Student: The target is a bacterial four helix bundle protein: MLKNYRELKVWQKSYKLCLDIYHATEGFPKEERYGLSQQIRRAAVSVPSNIAEGYGRRTTQQYIHALYLAYGSLCELETQLMLCHDLKYLESIKHKNLHMSLKETERMLKAPIKSLEALEKSRSS

The starting design is a 65-residue minibinder: MLEELIEKLKKEGHGDEGEANAQVLYDVKEKDPADAKRLVNKIPESDYSPMEDIIIKALLKELNQ

Predicted complex (target, then binder):
Amino acid sequence: MLKNYRELKVWQKSYKLCLDIYHATEGFPKEERYGLSQQIRRAAVSVPSNIAEGYGRRTTQQYIHALYLAYGSLCELETQLMLCHDLKYLESIKHKNLHMSLKETERMLKAPIKSLEALEKSRSS
Amino acid sequence: MLEELIEKLKKEGHGDEGEANAQVLYDVKEKDPADAKRLVNKIPESDYSPMEDIIIKALLKELNQ
């Protein structure tokens, strides 16, 4: 049985993605240290952080809200990752691997959101 | 059980997406079984995706024990 948020597959995947973003940005130009490097790392950290927060919430509605915040951070991260690629800060293979990991995390996050929203919808009618 | 549910989702091709969904919905069931029971009983079976069909039916079976 689930004992804490670290057992959640979606949390594990998002945490791995966050580590990968930190490693991928180590070689960015030093001019981006307080720019794009900082921004993308913050977005990457927010994803697993919001998932963990949602796990700790008492109500289904609060859980959904936290998962939506995580999803919003993931969209922000995707935009920033595309920018990193277009600015040539990432090699094509590294960008491809990060993008695949991001899309896997996205699918794993959207599925429970969709299911829980269906439940909330039936409740309100 | 959650482990059996996850194994079935993998066999049916739903993999990590299925596991993630099952874990979150199972967590909701564990925290508020009455709310989970009400919710699974109110969703029309015709609205289930193939993945949701597996998960919701497993949850309903455990809630009725």
């Amino acid at each position: 049985m689930l004992k804490n948020y670290r057992e959640l597959k979606v949390w594990q995947k998002s945490y791995k993605l966050c580590l990968d973003i930190y490693h991928a940005t180590e070689g960015f130009p030093k001019e981006e240290r307080y720019g794009l490097s900082q921004q993308i790392r913050r977005a990457a950290v927010s994803v697993p952080s919001n998932i963990a927060e949602g796990y700790g919430r008492r109500t289904t509605q609060q859980y959904i809200h936290a998962l939506y915040l995580a999803y919003g951070s993931l969209c922000e991260l995707e935009t920033q990752l595309m920018l990193c690629h277009d600015l040539k800060y990432l090699e094509s293979i590294k960008h491809k691997n990060l993008h695949m990991s991001l899309k896997e995390t996205e699918r794993m996050l959207k599925a429970p959101i969709k299911s829980l929203e269906a439940l909330e919808k039936s409740r309100s009618s | 059980m959650l482990e059996e549910l996850i194994e079935k989702l993998k066999k049916e091709g739903h993999g990590d997406e299925g596991e993630a969904n099952a874990q979150v919905l199972y967590d909701v069931k564990e925290k508020d079984p009455a709310d989970a029971k009400r919710l699974v009983n109110k969703i029309p079976e015709s609205d289930y995706s193939p993945m949701e069909d597996i998960i919701i039916k497993a949850l309903l079976k455990e809630l009725n024990q």

Where do they meet?

Tutor: The binder's second helix lies across target Lys9, Tyr55, Tyr63, Met108, Pro112 and Ser115. Its third helix meets target Leu119 and Arg123, and its fourth also reaches Ser115. All structures and outcomes here come from computation, and no affinity is measured. Each variant mutates the current lead, initially the starting design, and is compared with it.

Student: What happens with Glu19 to Asp and Leu39 to Gln?

Tutor: The variant ranks far worse. Glu19 in the lead rests against target Lys9, and Leu39 against target Leu119 and Arg123. The variant has no reliable placement, so its contacts are unknown. A polar amide may suit the leucine's greasy surroundings poorly, but either mutation could be responsible.

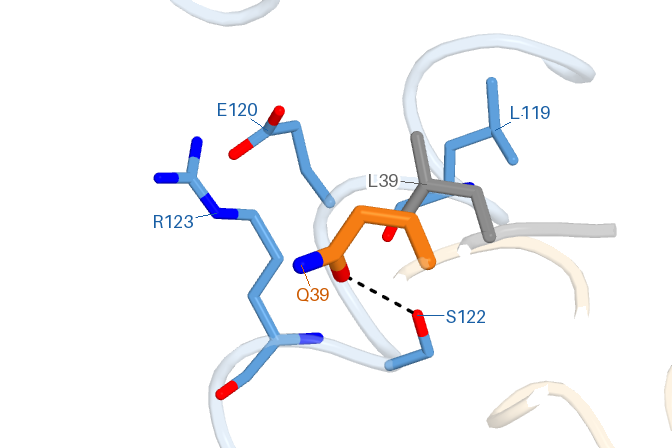
Leu39 to Gln near target Leu119 and Arg123, with the old side chain gray, the new one orange and target residues blue. The close-ups each come from a single predicted structure, whose polar contacts are dashed; the text follows the consensus of the predictions, so the two can differ.

Student: And Leu39 to Met by itself?

Tutor: Predicted affinity increases, making this the current lead. Methionine keeps the contacts with target Leu119 and Arg123, and its backbone gains a hydrogen bond to target Ser122. A flexible, unbranched hydrophobic chain probably lets the third helix settle more comfortably.

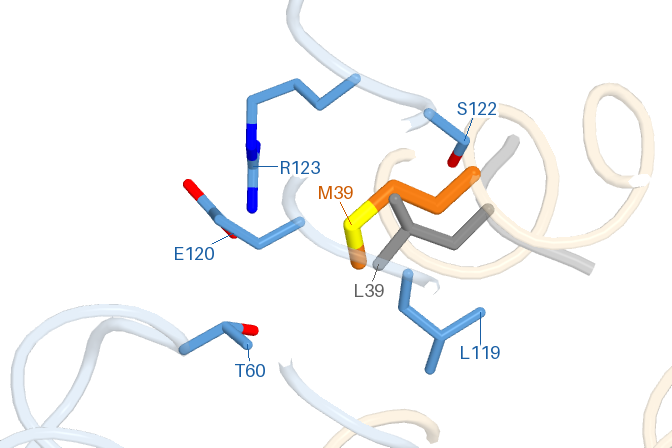
Leu39 to Met beside target Leu119, Ser122 and Arg123.

Student: What about Leu25 to Ala with Glu52 to Asp?

Tutor: The predicted effect is strongly negative. Leu25, on the second helix, covers target Ser115 and Leu116, whereas alanine makes no lasting contact. On the fourth helix, Asp52 keeps the hydrogen bond to target Ser115 but loses glutamate's salt bridge to target Lys114. Both side chains shrink, and the lost reach is a plausible cause.

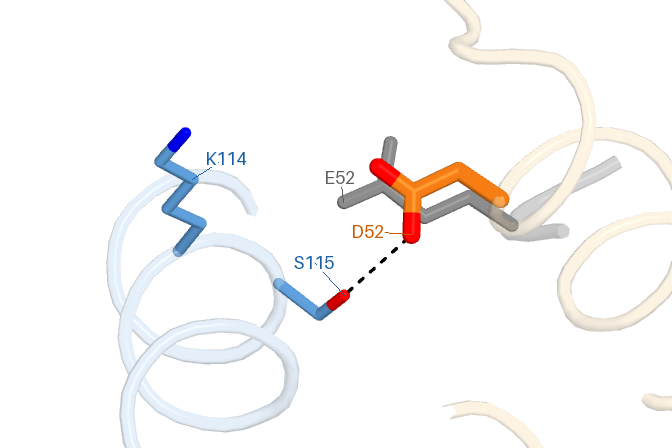
Glu52 to Asp with target Lys114 and Ser115.

Student: How do Glu17 to Asp and Asp27 to Ser fare?

Tutor: They rank far worse. Both sit on the second helix. Asp17 gains a salt bridge to target Arg107 but lets go of target Ala111. Ser27 still touches target Tyr55 and hydrogen bonds to target Tyr63, yet no longer nestles against the latter. The new charge pair apparently cannot repay the lost packing.

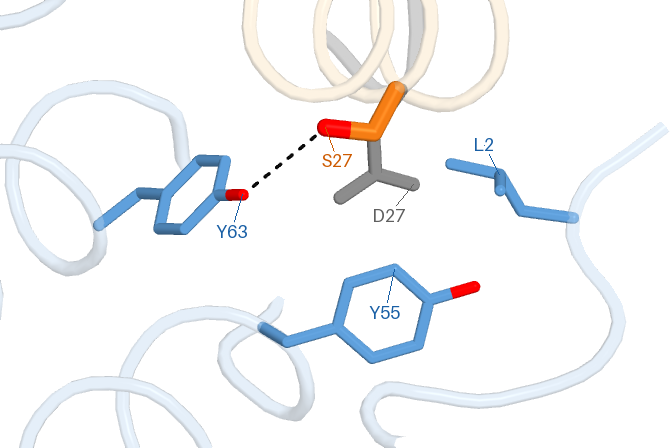
Asp27 to Ser near target Tyr55 and Tyr63.

Student: Suppose we take Gln23 to Val and Val24 to Ile?

Tutor: Predicted affinity falls sharply. Ile24 touches the same target residues as valine: Tyr63, Pro112 and Leu116. Val23 stays against target Leu2 and Leu8, but has no amide to hydrogen bond with the backbone of target Glu7 and Lys9. That loss is the likelier explanation, though crowding by isoleucine remains possible.

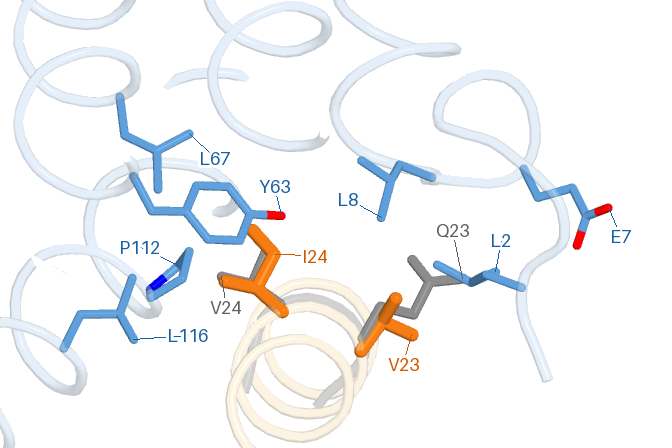
Gln23 to Val and Val24 to Ile among target Glu7, Leu8, Tyr63 and Pro112.

Student: What comes of Ala20 to Ile with Glu52 to Ser?

Tutor: This ranks much worse. Ala20 touches target Met108, and isoleucine adds target Lys9, Val10 and Pro112. However, binder neighbours Asp16, Glu17 and Asn21 each lose packing, which suggests the extra bulk displaces the helix. Ser52 also gives up glutamate's hold on target Lys114 and Ser115, so the blame may be shared.

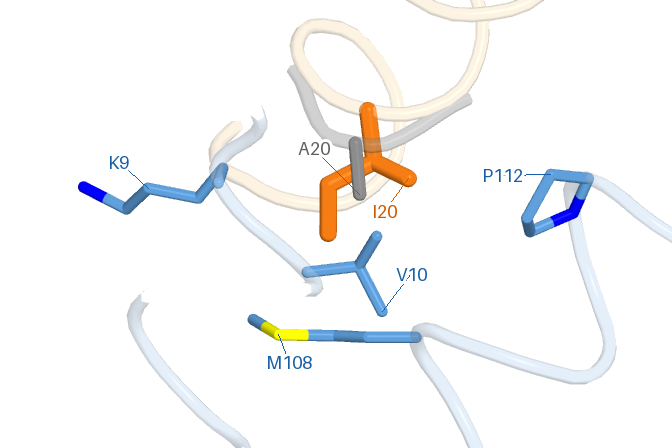
Ala20 to Ile amid target Lys9, Val10, Met108 and Pro112.

Student: And Asp27 to Phe?

Tutor: The predicted effect is negative. The ring lies against target Tyr55 and Tyr63, but cannot form aspartate's hydrogen bond to Tyr63. Binder Lys31 also loses its bond to the target's Tyr55 backbone. Despite its aromatic neighbours, this position seems to prefer a polar group.

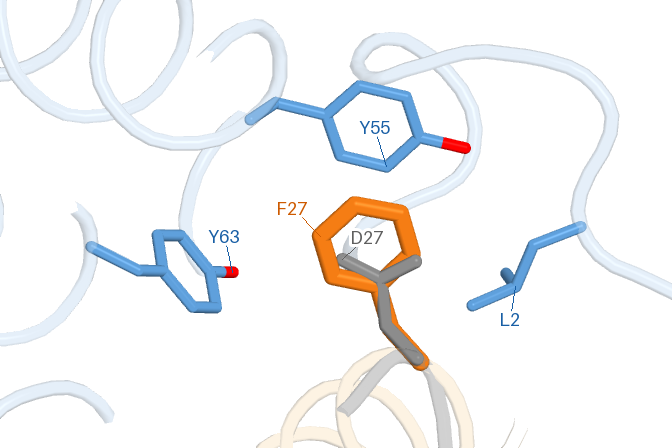
Asp27 to Phe alongside target Tyr55 and Tyr63.

Student: What do Met39 to Ile and Met51 to Phe do?

Tutor: Predicted affinity drops a long way. On the fourth helix, Phe51 settles against target Ala111, which methionine only grazes. Ile39 keeps target Leu119 but loses target Arg123 and the backbone bond to target Ser122. The shorter, branched chain may fit poorly, although the new ring could also contribute.

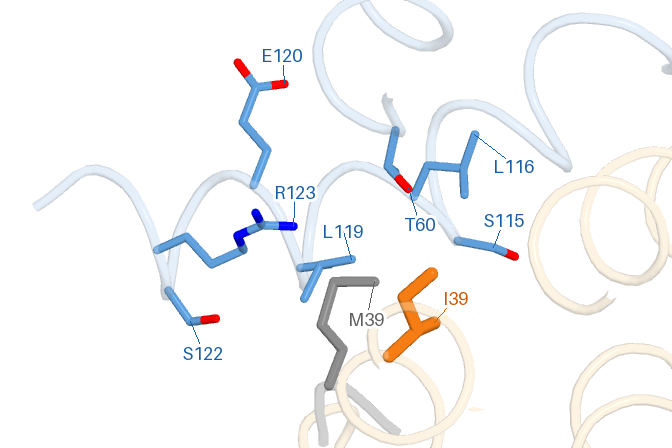
Met39 to Ile near target Leu119, Ser122 and Arg123.

Student: How about Asp27 to Asn with Glu52 to Gln?

Tutor: The pair ranks better and becomes the current lead. Asn27 preserves the contacts with target Tyr55 and Tyr63, including the hydrogen bond. Gln52 gives up the salt bridge to target Lys114 and its bond to target Ser115, and only brushes that region. Elsewhere, binder Leu25 reaches target Leu119, and binder Lys31 bonds to the target's Gly54 backbone. Neutral amides may cost less to pull out of water than charges, but neither mutation can be credited separately.

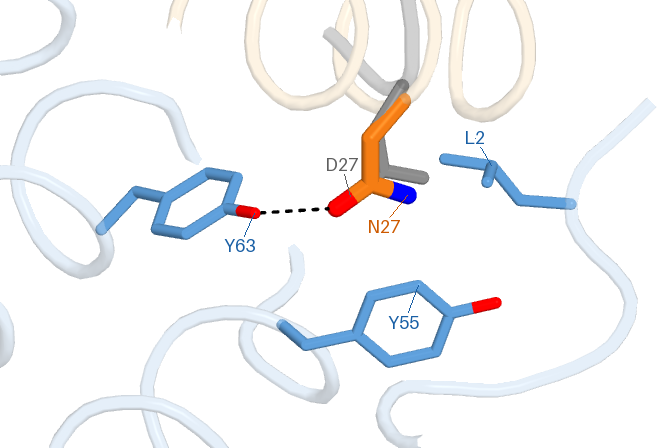
Asp27 to Asn next to target Tyr55 and Tyr63.

Student: Does Lys42 to Arg change anything?

Tutor: The ranking is about the same, so lysine stays. Both rest against target Ser122 from the third helix, and arginine adds hydrogen bonds to the backbone of target Ser122 and Ser125. At the target's chain end, such bonds may be too exposed to count for much.

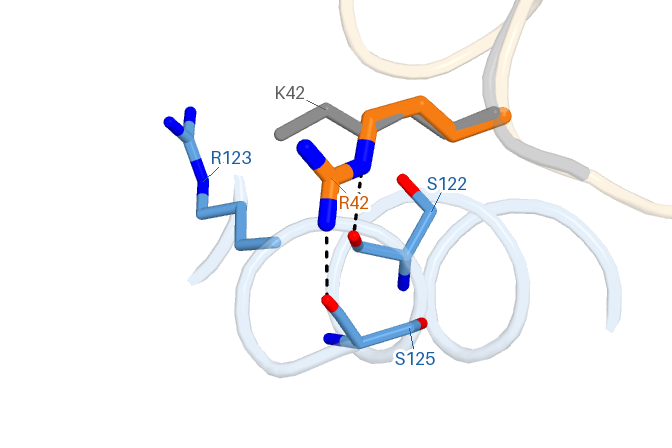
Lys42 to Arg by target Ser122 and Ser125.

Student: What about Asn27 to Glu and Asp35 to Glu?

Tutor: The predicted effect is heavily negative, and the complex is too uncertain to read contacts from. In the lead, Asn27 bonds to target Tyr63, while Asp35, on the third helix, forms a salt bridge with target Arg123. Both mutations lengthen a side chain, perhaps overshooting its partner, and one also restores a charge.

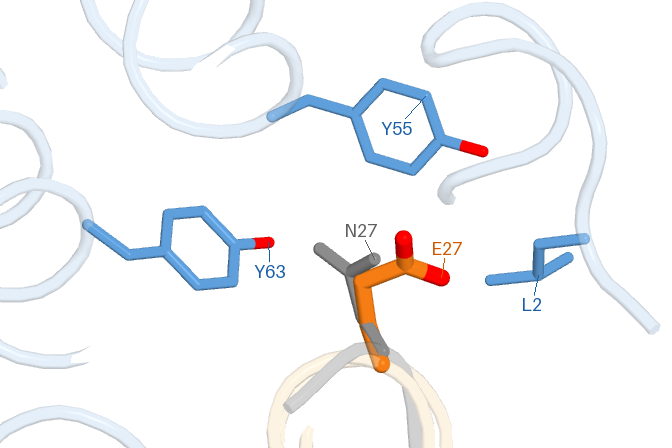
Asn27 to Glu near target Tyr55 and Tyr63.

Student: And Val24 to Phe alone?

Tutor: It ranks far worse. Phenylalanine retains valine's contacts with target Tyr63, Pro112 and Leu116, and reaches target Leu67 too. But binder Leu25 loses target Ser115 and Leu119, and binder Lys31 loses its bond to target Gly54. The ring seems too large for this hydrophobic pocket, shifting the helix.

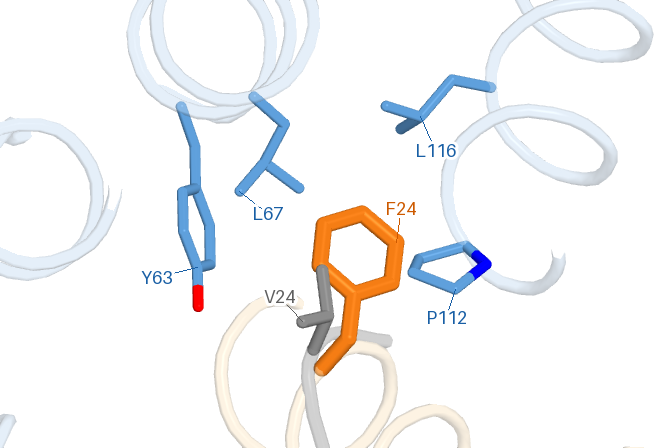
Val24 to Phe among target Tyr63, Leu67, Pro112 and Leu116.

Student: How does Val28 to Gln with Met39 to Glu turn out?

Tutor: Predicted affinity decreases greatly. Val28 simply touches target Tyr63, while glutamine adds hydrogen bonds to target Thr60 and the target's Arg58 backbone. Glu39 bonds to target Ser122 and the Arg123 backbone but abandons target Leu119, as does binder Leu25. The polar gains probably fail to replace that hydrophobic cover.

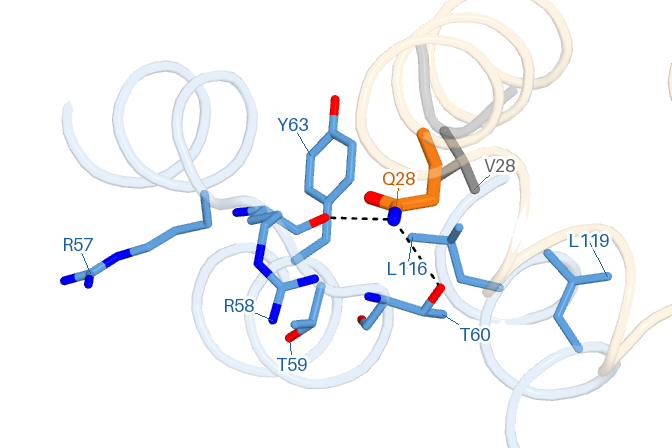
Val28 to Gln with target Arg58, Thr60 and Tyr63.

Student: What of Gln23 to His and Asp35 to His?

Tutor: Together they rank much worse. His23 retains the hydrogen bonds to the backbone of target Glu7 and Lys9, and adds packing with Lys9. His35 touches target Arg123 but forfeits the salt bridge. That is the clearest loss, though the contacts cannot exclude a cost at position 23.

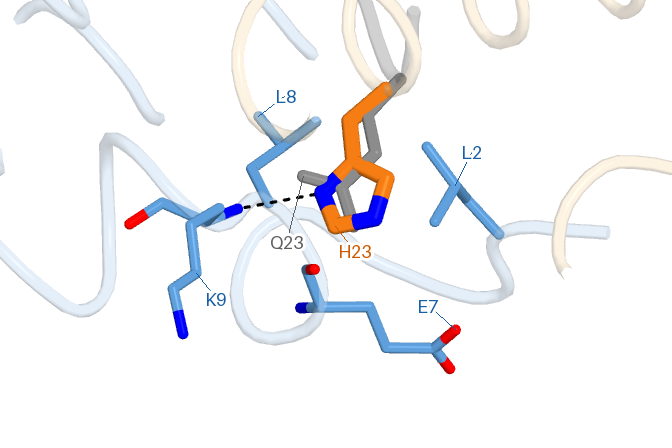
Gln23 to His beside target Glu7, Leu8 and Lys9.

Student: And Asn21 to Asp?

Tutor: The predicted effect is essentially neutral, and asparagine stays. Either residue sits against target Ala111 and Pro112 and hydrogen bonds to target Ser115. Shape and the ability to accept a hydrogen bond seem to matter more here than charge.

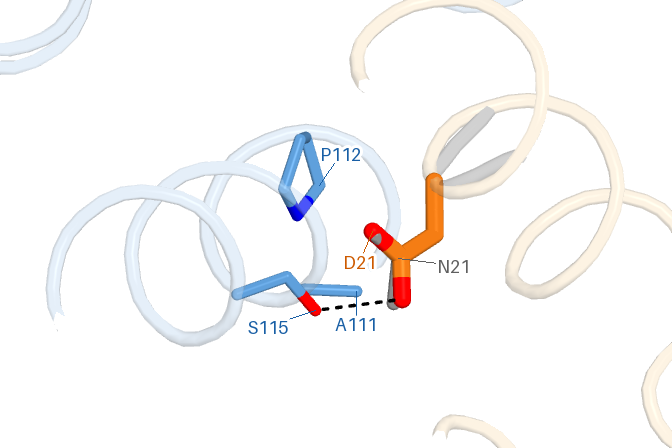
Asn21 to Asp with target Ala111, Pro112 and Ser115.

Student: What happens with Glu30 to Gln and Val40 to Met?

Tutor: Predicted affinity increases, and this becomes the current lead. On the second helix, Glu30 touches target Met1. Glutamine also meets target Leu2 and bonds to its backbone, which an amide can do as a donor. Binder Tyr26 now engages both target residues as well. On the third helix, Met40 lies against target Leu119, which valine scarcely reaches. Either mutation, or both, could supply the gain.

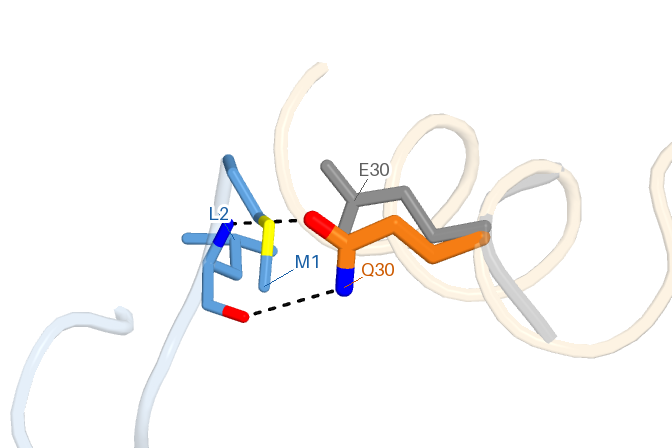
Glu30 to Gln at target Met1 and Leu2.

Student: How about Val24 to Lys with Met40 to Ser?

Tutor: That ranks far worse, with no trustworthy binding arrangement. Lysine would put a charge in valine's pocket between target Tyr63, Pro112 and Leu116, and serine would probably fall short of target Leu119. Both are plausible penalties, inferred from the lead's structure.

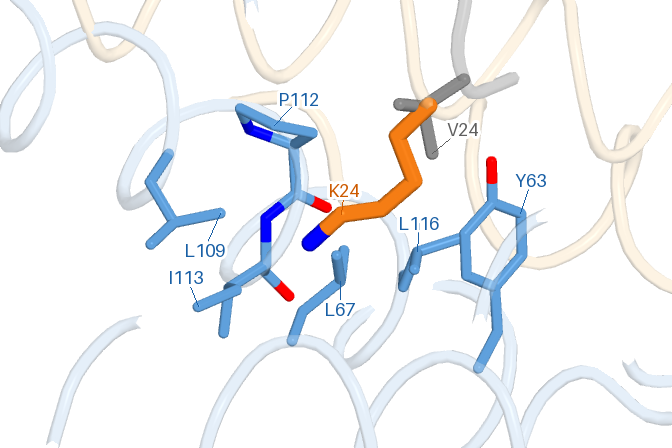
Val24 to Lys, laid onto the earlier design's pose, among target Tyr63, Pro112 and Leu116.

Student: And Glu19 to Asp with Gln52 to Met?

Tutor: The predicted effect is negative. Asp19 keeps its contact with target Lys9 and adds a salt bridge, but binder Asp16 loses its packing there. In the current lead, Gln52 hydrogen bonds to target Ser115. Methionine touches target Ser115 and Ala118 without that bond, which may account for some of the decline.

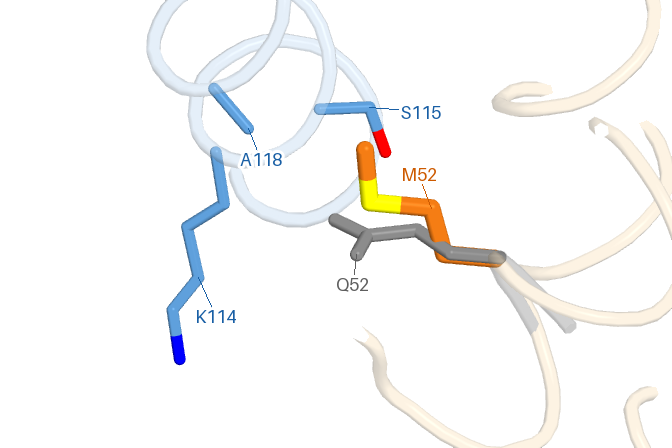
Gln52 to Met near target Ser115 and Ala118.

Student: Which design is best overall?

Tutor: The one carrying Leu39 to Met, Asp27 to Asn, Glu52 to Gln, Glu30 to Gln and Val40 to Met. It ranks far better than the start, and its interface is predicted with confidence: MLEELIEKLKKEGHGDEGEANAQVLYNVKQKDPADAKRMMNKIPESDYSPMQDIIIKALLKELNQ

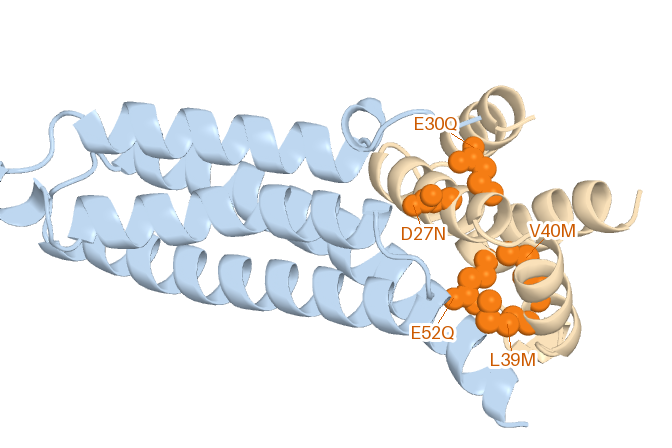
The final complex, with the target pale blue, the binder pale orange and side chains differing from the start as orange spheres.

Student: So what does this target want from a binder?

Tutor: The predictions favor a second helix with compact hydrophobic residues, Ala20, Val24 and Val28, against target Met108, Pro112 and Tyr63. Binder Leu25 and flexible methionines at 39 and 40 cover target Leu119.

Around these, they favor polar groups of suitable length. Binder Gln23 bonds to the target's backbone at Glu7 and Lys9, Asn27 to target Tyr63, and Gln30 to the target's Leu2 backbone. Gln52 and either Asn or Asp at 21 meet target Ser115. Binder Asp16 and Asp35 pair with target Lys9 and Arg123, while binder position 42 tolerates Lys or Arg.

They disfavor phenylalanine at binder positions 24 and 27. Less certainly, since these mutations come in pairs, they argue against bulk at 20, charge at 24, polar side chains at 39, short ones at 25 and 52, and losing the acid at 35. Extra contacts alone do not ensure a better prediction, especially when neighbouring residues lose theirs.